Designing an antibody Fv against NAD kinase

The target is NAD kinase (nadK) from Syntrophomonas wolfei subsp. wolfei: MKIILVNNRFKENTEKKAQEIAGQLSALNVEVIIDNGLDEPYAGTVDFIMVLGGDGTMLRAARRYGQRAIPVLGVNMGTVGFLSNIEINELAEYLPLILREEYSLEARMMLEVAVFQQQSLLTRVFCLNELLLRSNSPRMLSFALEISGQKLEPYRGDGLIVSTTTGSTAYSLSAGGPIADPQLDAFIVTPVASHIINKRPLVVSPEREISLHLLEEREAIIGIDGQIKMDFGAENRVLIKRAPHPLLMVNLKAKPFFTSIDRSLQRQ

The starting antibody, numbered sequentially along each chain, is: VH: EVQLVQSGAEVKKPGASVKVSCKASGYTFTSYAIHWVRQAPGQGLEWIGGINTYTGDTTYRRKFQGRVTMTADTSTSTVYMELSSLRSEDTAVYYCARDESWYDILTGYFDYWGQGTLVTVSS VL: DVQVTQSPSSLSASVGDRVTITCRSSQSLVYSEGNTYLSWYLHKPGKAPQLLIYDVSNRFSGVPDRFSGSGSGTDFTLTISSLQPEDFATYYCLQATHFPLTFGQGTKVEIK

Folding the sequences together gives this model.
Amino acid sequence: MKIILVNNRFKENTEKKAQEIAGQLSALNVEVIIDNGLDEPYAGTVDFIMVLGGDGTMLRAARRYGQRAIPVLGVNMGTVGFLSNIEINELAEYLPLILREEYSLEARMMLEVAVFQQQSLLTRVFCLNELLLRSNSPRMLSFALEISGQKLEPYRGDGLIVSTTTGSTAYSLSAGGPIADPQLDAFIVTPVASHIINKRPLVVSPEREISLHLLEEREAIIGIDGQIKMDFGAENRVLIKRAPHPLLMVNLKAKPFFTSIDRSLQRQ
Amino acid sequence: EVQLVQSGAEVKKPGASVKVSCKASGYTFTSYAIHWVRQAPGQGLEWIGGINTYTGDTTYRRKFQGRVTMTADTSTSTVYMELSSLRSEDTAVYYCARDESWYDILTGYFDYWGQGTLVTVSS
Amino acid sequence: DVQVTQSPSSLSASVGDRVTITCRSSQSLVYSEGNTYLSWYLHKPGKAPQLLIYDVSNRFSGVPDRFSGSGSGTDFTLTISSLQPEDFATYYCLQATHFPLTFGQGTKVEIK
Repeated sequence: MKIILVNNRFKENTEKKAQEIAGQLSALNVEVIIDNGLDEPYAGTVDFIMVLGGDGTMLRAARRYGQRAIPVLGVNMGTVGFLSNIEINELAEYLPLILREEYSLEARMMLEVAVFQQQSLLTRVFCLNELLLRSNSPRMLSFALEISGQKLEPYRGDGLIVSTTTGSTAYSLSAGGPIADPQLDAFIVTPVASHIINKRPLVVSPEREISLHLLEEREAIIGIDGQIKMDFGAENRVLIKRAPHPLLMVNLKAKPFFTSIDRSLQRQ
Repeated sequence: EVQLVQSGAEVKKPGASVKVSCKASGYTFTSYAIHWVRQAPGQGLEWIGGINTYTGDTTYRRKFQGRVTMTADTSTSTVYMELSSLRSEDTAVYYCARDESWYDILTGYFDYWGQGTLVTVSS
Repeated sequence: DVQVTQSPSSLSASVGDRVTITCRSSQSLVYSEGNTYLSWYLHKPGKAPQLLIYDVSNRFSGVPDRFSGSGSGTDFTLTISSLQPEDFATYYCLQATHFPLTFGQGTKVEIK
């Protein structure tokens, strides 16, 4: 059995804990690959991914490995969040179930984001929570949103969020979007500080294609899961679709979404 | 306009504690982390730690672990840094700074800074 | 801790001069998806530091075109193409790829 162990090198002690867990797994004849974000993603075959950290560490794992249909377990290291399933002090208890593959899977929709310059594809990235288009200057943006070729009236404001339902409790929520059941597949399109009063958040079928481009020359940024930033200008366009594969999240311990909402958002 | 306004200068004796405030305005407070950086006389800039204003999670430089506590009050859009067991070496100007990172304080660029708070520790 | 060393520690220059400041890290600053968390700050006595360059080469909003950043891996450069009177200050680089965040020791740019 081969496992990728994704950790957050930035927080003190997570590197030491990752080495401890790798040692425990190796003693059980499990091959462990540690991914702390400093090297290229592991390209070989793997059976399971274990994420040690908070939602940010899970987002990185999802972008790197989410399209490979590998089970991903979130292990909480004391950070409040929505994407962990068990606590670090419970890992020894659940480890036999992991090794026997005695767990259920929950699928979470991902975004496929393609950025173009004129007609040329610059990059394609995957995203678990959201794409943010925002101004990179004191000036607001004027931009066009198209949904499956249907042009909406132009937007003016600080930007726009295109979120999955998983991302509905993140930046989209702070910008006024709805909380969505993460078992639903949908886009949530949330304006950021719109100067046009009738621009409300939209919930859009996952079968649609979403396109964004600027209507005038401005400095803007595309943000992916709050962790990847790309310059975006008047000669660029972004196309957003449902990714070919969902993230397959491991359930070992019941964590009902609706009964946990208030506790998970209490810090807002 | 993004602003970070800090509390006024403090004079403390060794062994005391100081609590410095940083009030944010002009942006969505919970969308950005706040870090603290200090500069002792004749020295460069030194990172102390940071707080995720959304989750309340903190990360501290090891030399300050156990002496520093950072908190955020979302109702007033204010971050506090408390440094205890003060020593003369803690005499410095303390800055709060906003981090462009939204989910974690793993990485950051400090785009807007507070005006600084002089903390003097002397017997 | 990752060491970040600036060179020179100080320099004297005239208005209109081209100024180059280097920042060398003891470890690679490349992170996930090719992100390189290296930024540059300007600091004047009695004022707060000001962000100039983030992500190696991106100018922050409102920063004049005379400021540019370059480099990769462990070696980075801030260039001021034509020094102006308001540019006499101390300059710092910051790495944020590795815990803990570490600043360079600073480069003081003085009027000749």

All structures and binding changes described here are computed predictions, not measurements.

Q: What does heavy T59Y do in CDR-H2?

A: Predicted binding is weaker, so the starting antibody remains the working design. Threonine only grazes target Phe10 and Lys11, while the larger tyrosine rests against both. However, light Leu101 loses its contact with target Phe10, and heavy Glu100 its salt bridge to target Lys229, which may outweigh the local gain.

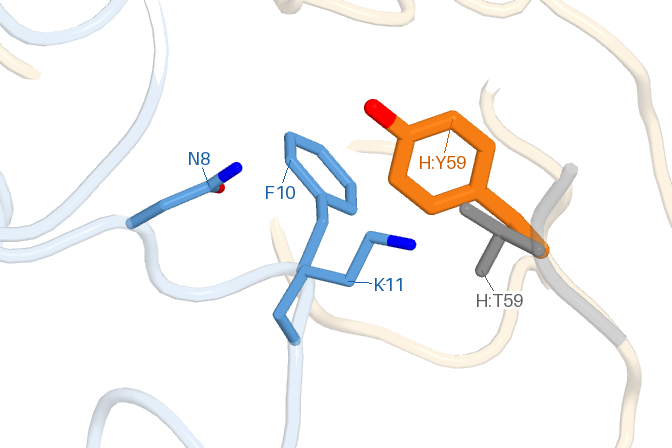
Heavy T59Y, with the old side chain in gray, the new one in orange and target Asn8, Phe10 and Lys11 in blue. Throughout, dashed lines are the polar contacts of just the one model drawn; a bond that most other predictions lack is treated as absent in the text.

Q: How does heavy T30D in CDR-H1 fare alongside heavy Y103F and I105Y in CDR-H3?

A: Computed binding goes down sharply, and the mutations are dropped. Heavy Tyr103 had hydrogen-bonded to target Asn129 and Glu130. Phenylalanine lacks that hydroxyl and, in a shifted pose, lies by target Lys11 and Thr79. Heavy Tyr105 reaches target Gly56 and Gln227, while heavy Asp30 finds no lasting partner. Losing the polar anchor is a plausible cause, though no mutation is isolated.

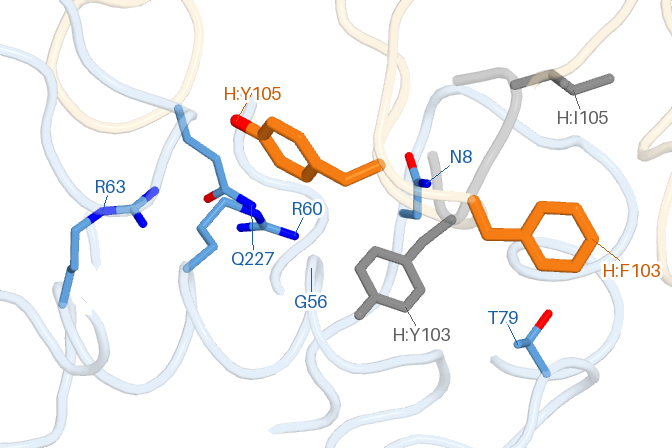
Heavy Y103F and I105Y near target Gly56, Thr79 and Gln227, with the old antibody laid onto the new pose.

Q: What comes of heavy W102Y and I105Y with light N58T in CDR-L2?

A: Predicted binding is about the same, and the working design stands. Heavy Tyr102 keeps tryptophan's contacts with target Tyr171 and Gly226 and adds a hydrogen bond to target Glu130. Heavy Tyr105 meets target Arg9 and Gln227, while light Thr58 stays peripheral. The pose shifts and heavy Tyr54 loses target Thr169 and Gln268, so gains and losses may cancel.

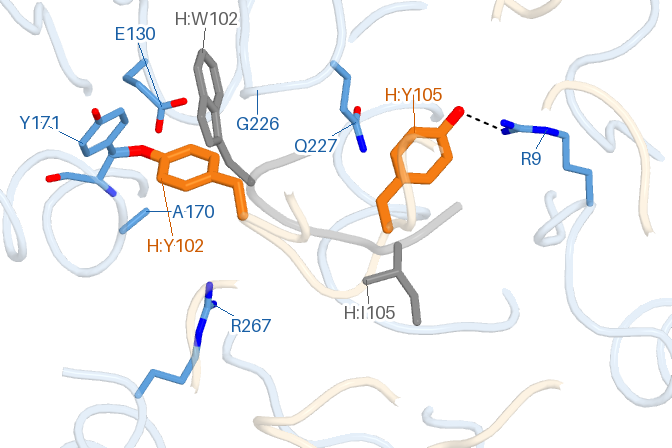
Heavy W102Y and I105Y with target Arg9, Glu130, Tyr171 and Gln227.

Q: What if heavy W102Y and I105Y come with heavy S31D in CDR-H1?

A: This design is expected to enhance affinity greatly and becomes the working design. Heavy Tyr102 settles among target Leu59, Ala170, Tyr171, Asp225 and Gly226 and hydrogen-bonds to target Asn129 and Glu130, much as heavy Tyr103 did at the start. That pocket seems to suit a ring with a polar tip. Heavy Tyr105 lies against target Gln227 and bonds to its backbone, whereas isoleucine only brushed target Phe10.

Heavy Asp31 gives up serine's contact with target Tyr171 and gains no steady replacement. It might help the tyrosine seat differently, but the previous design also differs at light position 58, so the credit is uncertain.

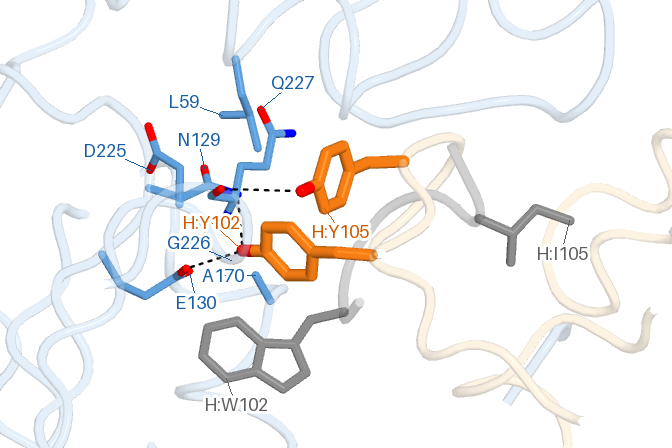
Heavy W102Y and I105Y with target Leu59, Asn129, Glu130 and Gln227.

Q: What follows from heavy T107S and Y109T in CDR-H3 plus light A96G in CDR-L3?

A: The calculation disfavors the set, and it is not kept. Light Gly96 gains a backbone hydrogen bond to target Arg9, which heavy Ser107 skims, but the short heavy Thr109 loses tyrosine's hydrogen bond to target Lys229. Heavy Tyr102 also loses target Leu59 and Asn129, suggesting a loosened fit in the pocket.

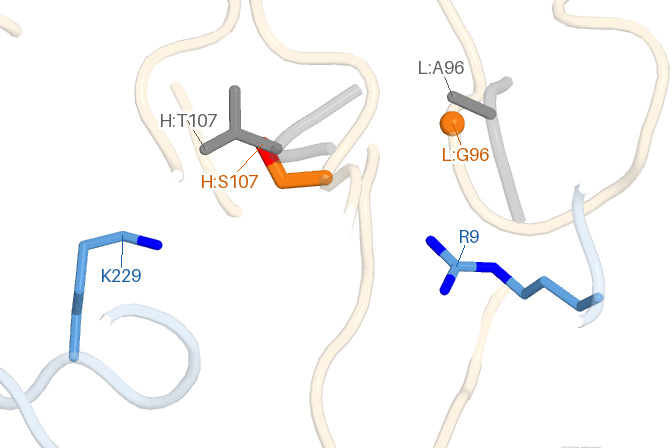
Light A96G and heavy T107S with target Arg9 and Lys229.

Q: And heavy T107S and Y109T with their loop neighbor, heavy L106F?

A: Computed binding goes down slightly, leaving the working design in place. Heavy Phe106 presses against target Phe10, which leucine hardly reached, and its backbone bonds to target Arg9. The aromatic contact apparently falls short of offsetting the hydrogen bonds lost from heavy Tyr109 to target Lys229 and from heavy Thr55 to target Thr79.

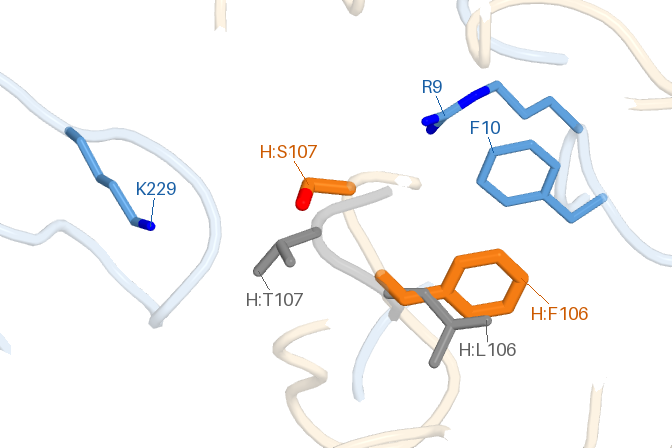
Heavy L106F and T107S with target Arg9, Phe10 and Lys229.

Q: How do heavy T107S and Y109T perform with light N35D in CDR-L1?

A: The design is about level by the score and is not adopted. Light Asn35 had hydrogen-bonded to the backbone of target Gln227; aspartate, which lacks the amide donor, only grazes target Ile228. The heavy Tyr109 bond goes too. New contacts from heavy Asp57 to target Lys11 and from light Ser32 to target Arg64 may compensate.

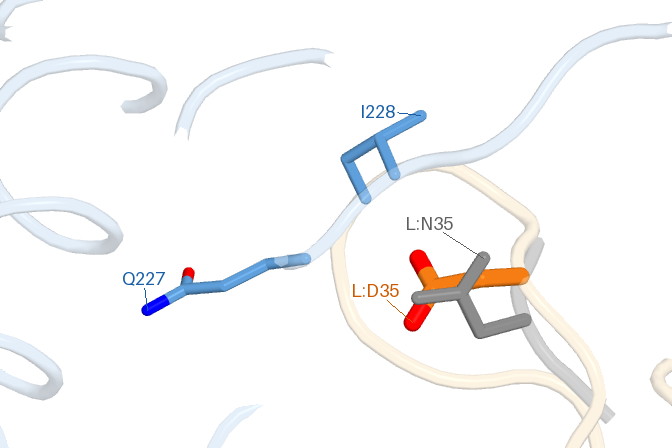
Light N35D beside target Gln227 and Ile228.

Q: What about heavy T107S and Y109T with light S32D in CDR-L1?

A: Predicted binding is probably weaker, so nothing carries forward. Light Asp32 keeps the backbone bond to target Gly37 and forms salt bridges with target Arg63 and Arg64, while heavy Thr109 again misses target Lys229. The charges match, but such bridges may do little more than repay the cost of shedding water.

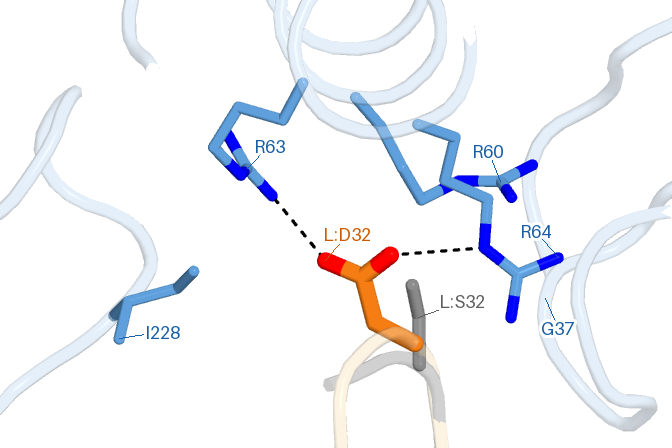
Light S32D among target Gly37, Arg60, Arg63 and Arg64.

Q: What happens with heavy H35N, T59Y and T107S plus light N58T?

A: The calculation slightly favors this combination, which becomes the working design. Heavy Ser107 hydrogen-bonds to target Lys229, which threonine only approached. Heavy Asn35 in CDR-H1, like histidine before it, has no steady target contact, while heavy Tyr59 skims target Phe10 and light Thr58 skims target Asn136, Ile221 and Asp231. The serine bond may help, but it is absent from earlier T107S designs, and no single mutation can take the credit.

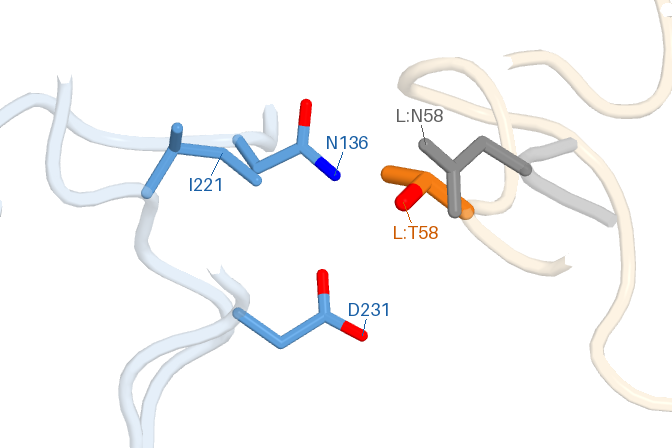
Light N58T near target Asn136, Ile221 and Asp231.

Q: What is the effect of heavy Y103F with light T58R and F60L in CDR-L2?

A: Computed binding hardly moves, and the working design stays. Heavy Phe103 keeps target Asp55 and adds target Leu59 and Ala170. Light Arg58 forms a salt bridge with target Asp231, and light position 60 remains out of contact. The hydroxyl at heavy position 103 seems dispensable now that heavy Tyr102 supplies the pocket's hydrogen bonds.

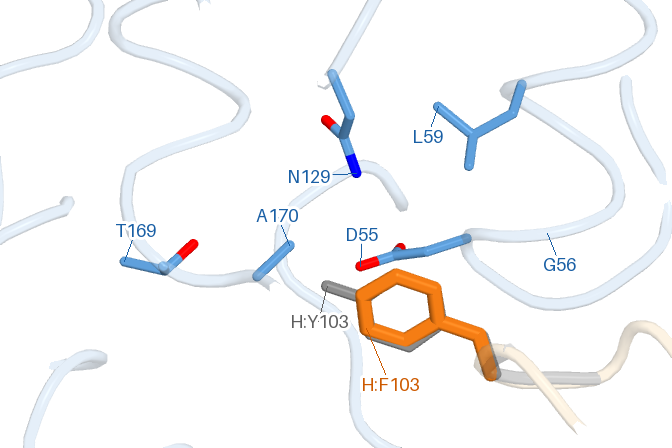
Heavy Y103F with target Asp55, Leu59 and Ala170.

Q: How does a design with heavy T30D and Y109T and light S61T compare?

A: It is far inferior by the score and is discarded. Heavy Asp30 forms a salt bridge with target Arg267, light Thr61 in CDR-L2 leans on target Pro138, and heavy Thr109 loses a faint contact with target Lys229. Meanwhile heavy Tyr102 loses target Leu59 and Asn129, and heavy Asp57 its salt bridge to target Lys11. Both designs containing heavy T30D fall steeply, which casts suspicion on it without proving it responsible.

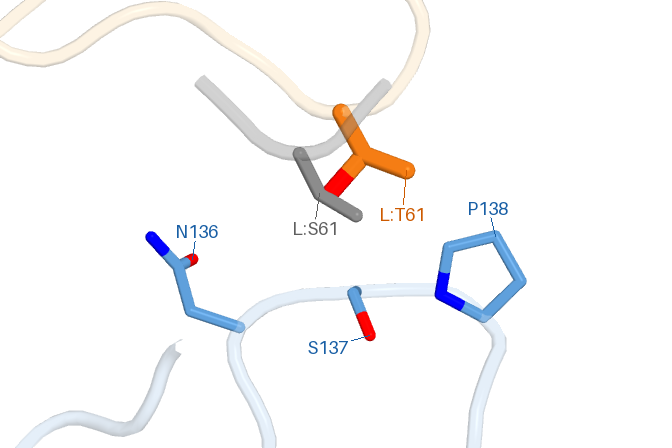
Light S61T beside target Asn136, Ser137 and Pro138.

Q: What does the reversion heavy N35H do together with light L101R in CDR-L3?

A: The pair is expected to reduce affinity and is not retained. Light Leu101 had offered a nonpolar surface to target Phe10, and the charged arginine makes no stable target contact. Heavy position 35 stays out of contact, while heavy Asp104 loses a backbone bond to target Asn8. The lost packing probably matters, though the reversion could contribute indirectly.

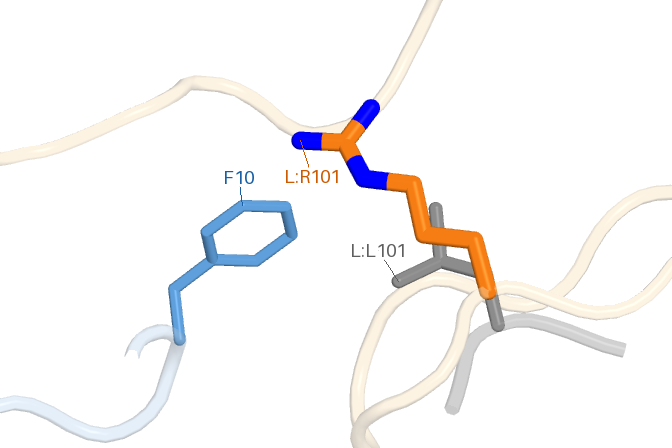
Light L101R with target Phe10.

Q: What does light T97F in CDR-L3 do on its own?

A: Predicted binding is weaker, so threonine stays. Phenylalanine keeps the backbone bond to target Arg9 and adds packing against target Arg9, Gly37 and Leu38. Yet light Tyr31 loses target Arg9, heavy Tyr102 loses target Ala170, and heavy Asp104 loses a hydrogen bond to target Asn8. The bulky ring appears to gain its contacts at its neighbors' expense.

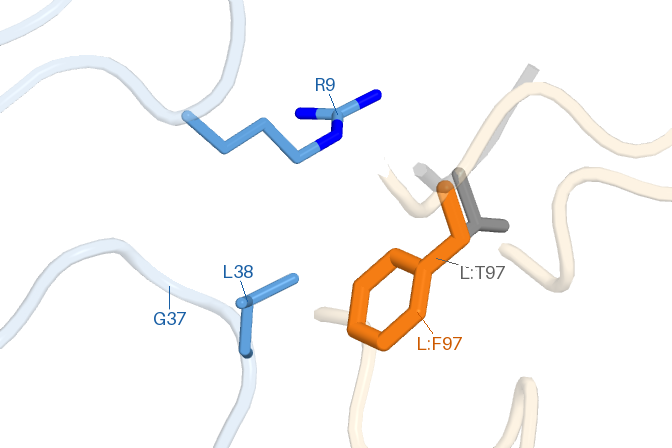
Light T97F with target Arg9, Gly37 and Leu38.

Q: Where do heavy Y103F and Y109T with light N35S lead?

A: Computed binding goes up slightly, making this the working design. Heavy Phe103 keeps target Asp55 and adds target Ala170, whose methyl group suits a nonpolar ring. Heavy Thr109 gives up a glancing contact with target Lys229, and light Ser35 loses asparagine's bond to the backbone of target Gln227. These contacts do not clearly explain the gain.

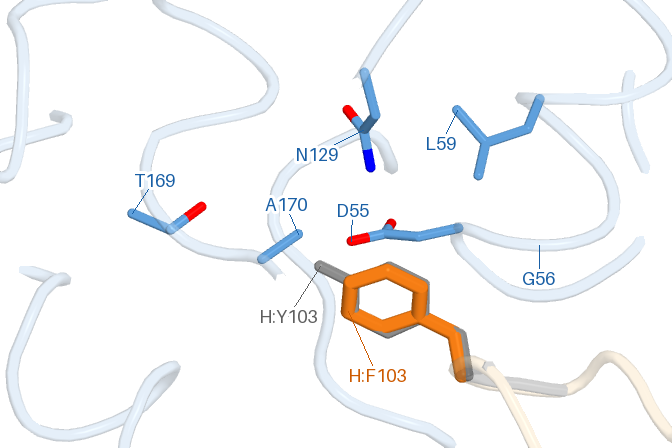
Heavy Y103F near target Asp55, Gly56 and Ala170.

Q: How does light T31Y's counterpart, light Y31T, behave alone in CDR-L1?

A: The mutation is disfavored by the calculation, and tyrosine is kept. Light Tyr31 spreads across target Arg9, Asn36, Gly37, Leu38 and Arg60, hydrogen-bonding to that last residue and to the target Asn36 backbone. Threonine merely brushes target Gly37 and Leu38, and light Ser32 and Glu33 lose packing too. This surface seems to need tyrosine's reach.

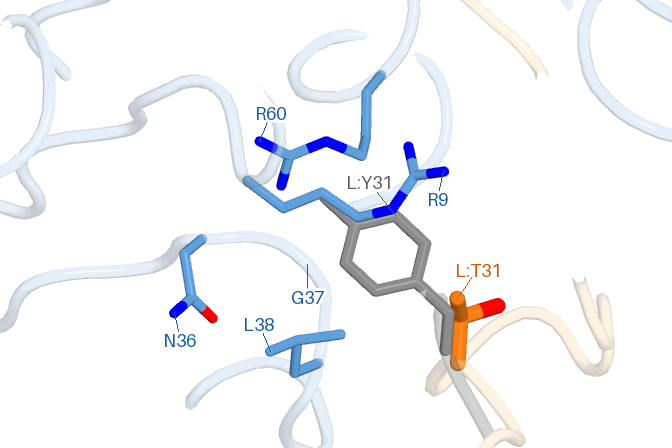
Light Y31T with target Arg9, Asn36, Gly37, Leu38 and Arg60.

The best design overall, with far stronger predicted binding than the start, carries heavy S31D, H35N, T59Y, W102Y, Y103F, I105Y, T107S and Y109T, and light N35S and N58T: VH: EVQLVQSGAEVKKPGASVKVSCKASGYTFTDYAINWVRQAPGQGLEWIGGINTYTGDTYYRRKFQGRVTMTADTSTSTVYMELSSLRSEDTAVYYCARDESYFDYLSGTFDYWGQGTLVTVSS VL: DVQVTQSPSSLSASVGDRVTITCRSSQSLVYSEGSTYLSWYLHKPGKAPQLLIYDVSTRFSGVPDRFSGSGSGTDFTLTISSLQPEDFATYYCLQATHFPLTFGQGTKVEIK

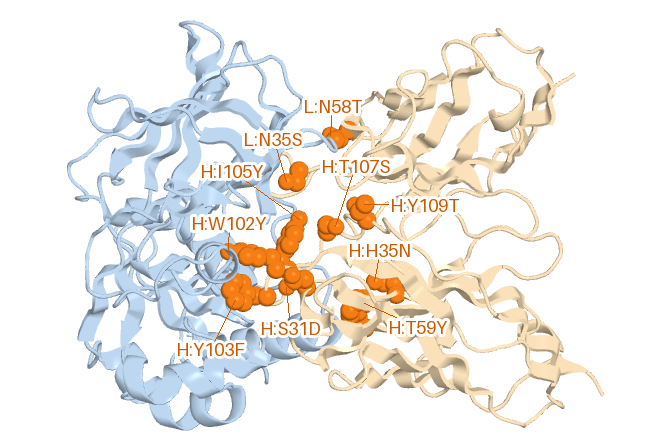
The final complex, with the target pale blue, the antibody pale orange and side chains that differ from the start as orange spheres.

The predictions favor an interface built around CDR-H3. Heavy Tyr102 supplies a ring whose hydroxyl reaches target Asn129 and Glu130, with further aromatics at heavy 103, against target Asp55 and Ala170, and heavy 105, against target Gln227. The small, polar heavy Asp104 hydrogen-bonds to target Asn8, Gly54, Gly56 and Thr57.

They also favor tyrosine at light 31 and nonpolar or aromatic side chains around target Phe10, provided by heavy Tyr59 and Leu106 and light Phe99 and Leu101. Salt bridges complete the modelled interface, including heavy Asp57 to target Lys11, heavy Glu100 to target Lys229 and light Glu33 to target Arg63.

The calculation disfavors shortening light Tyr31 to threonine or placing phenylalanine at light 97. Less certainly, since they come with other mutations, it argues against aspartate at heavy 30 and arginine at light 101. Added contacts tend not to improve predicted binding when the pocket tyrosine loses its own.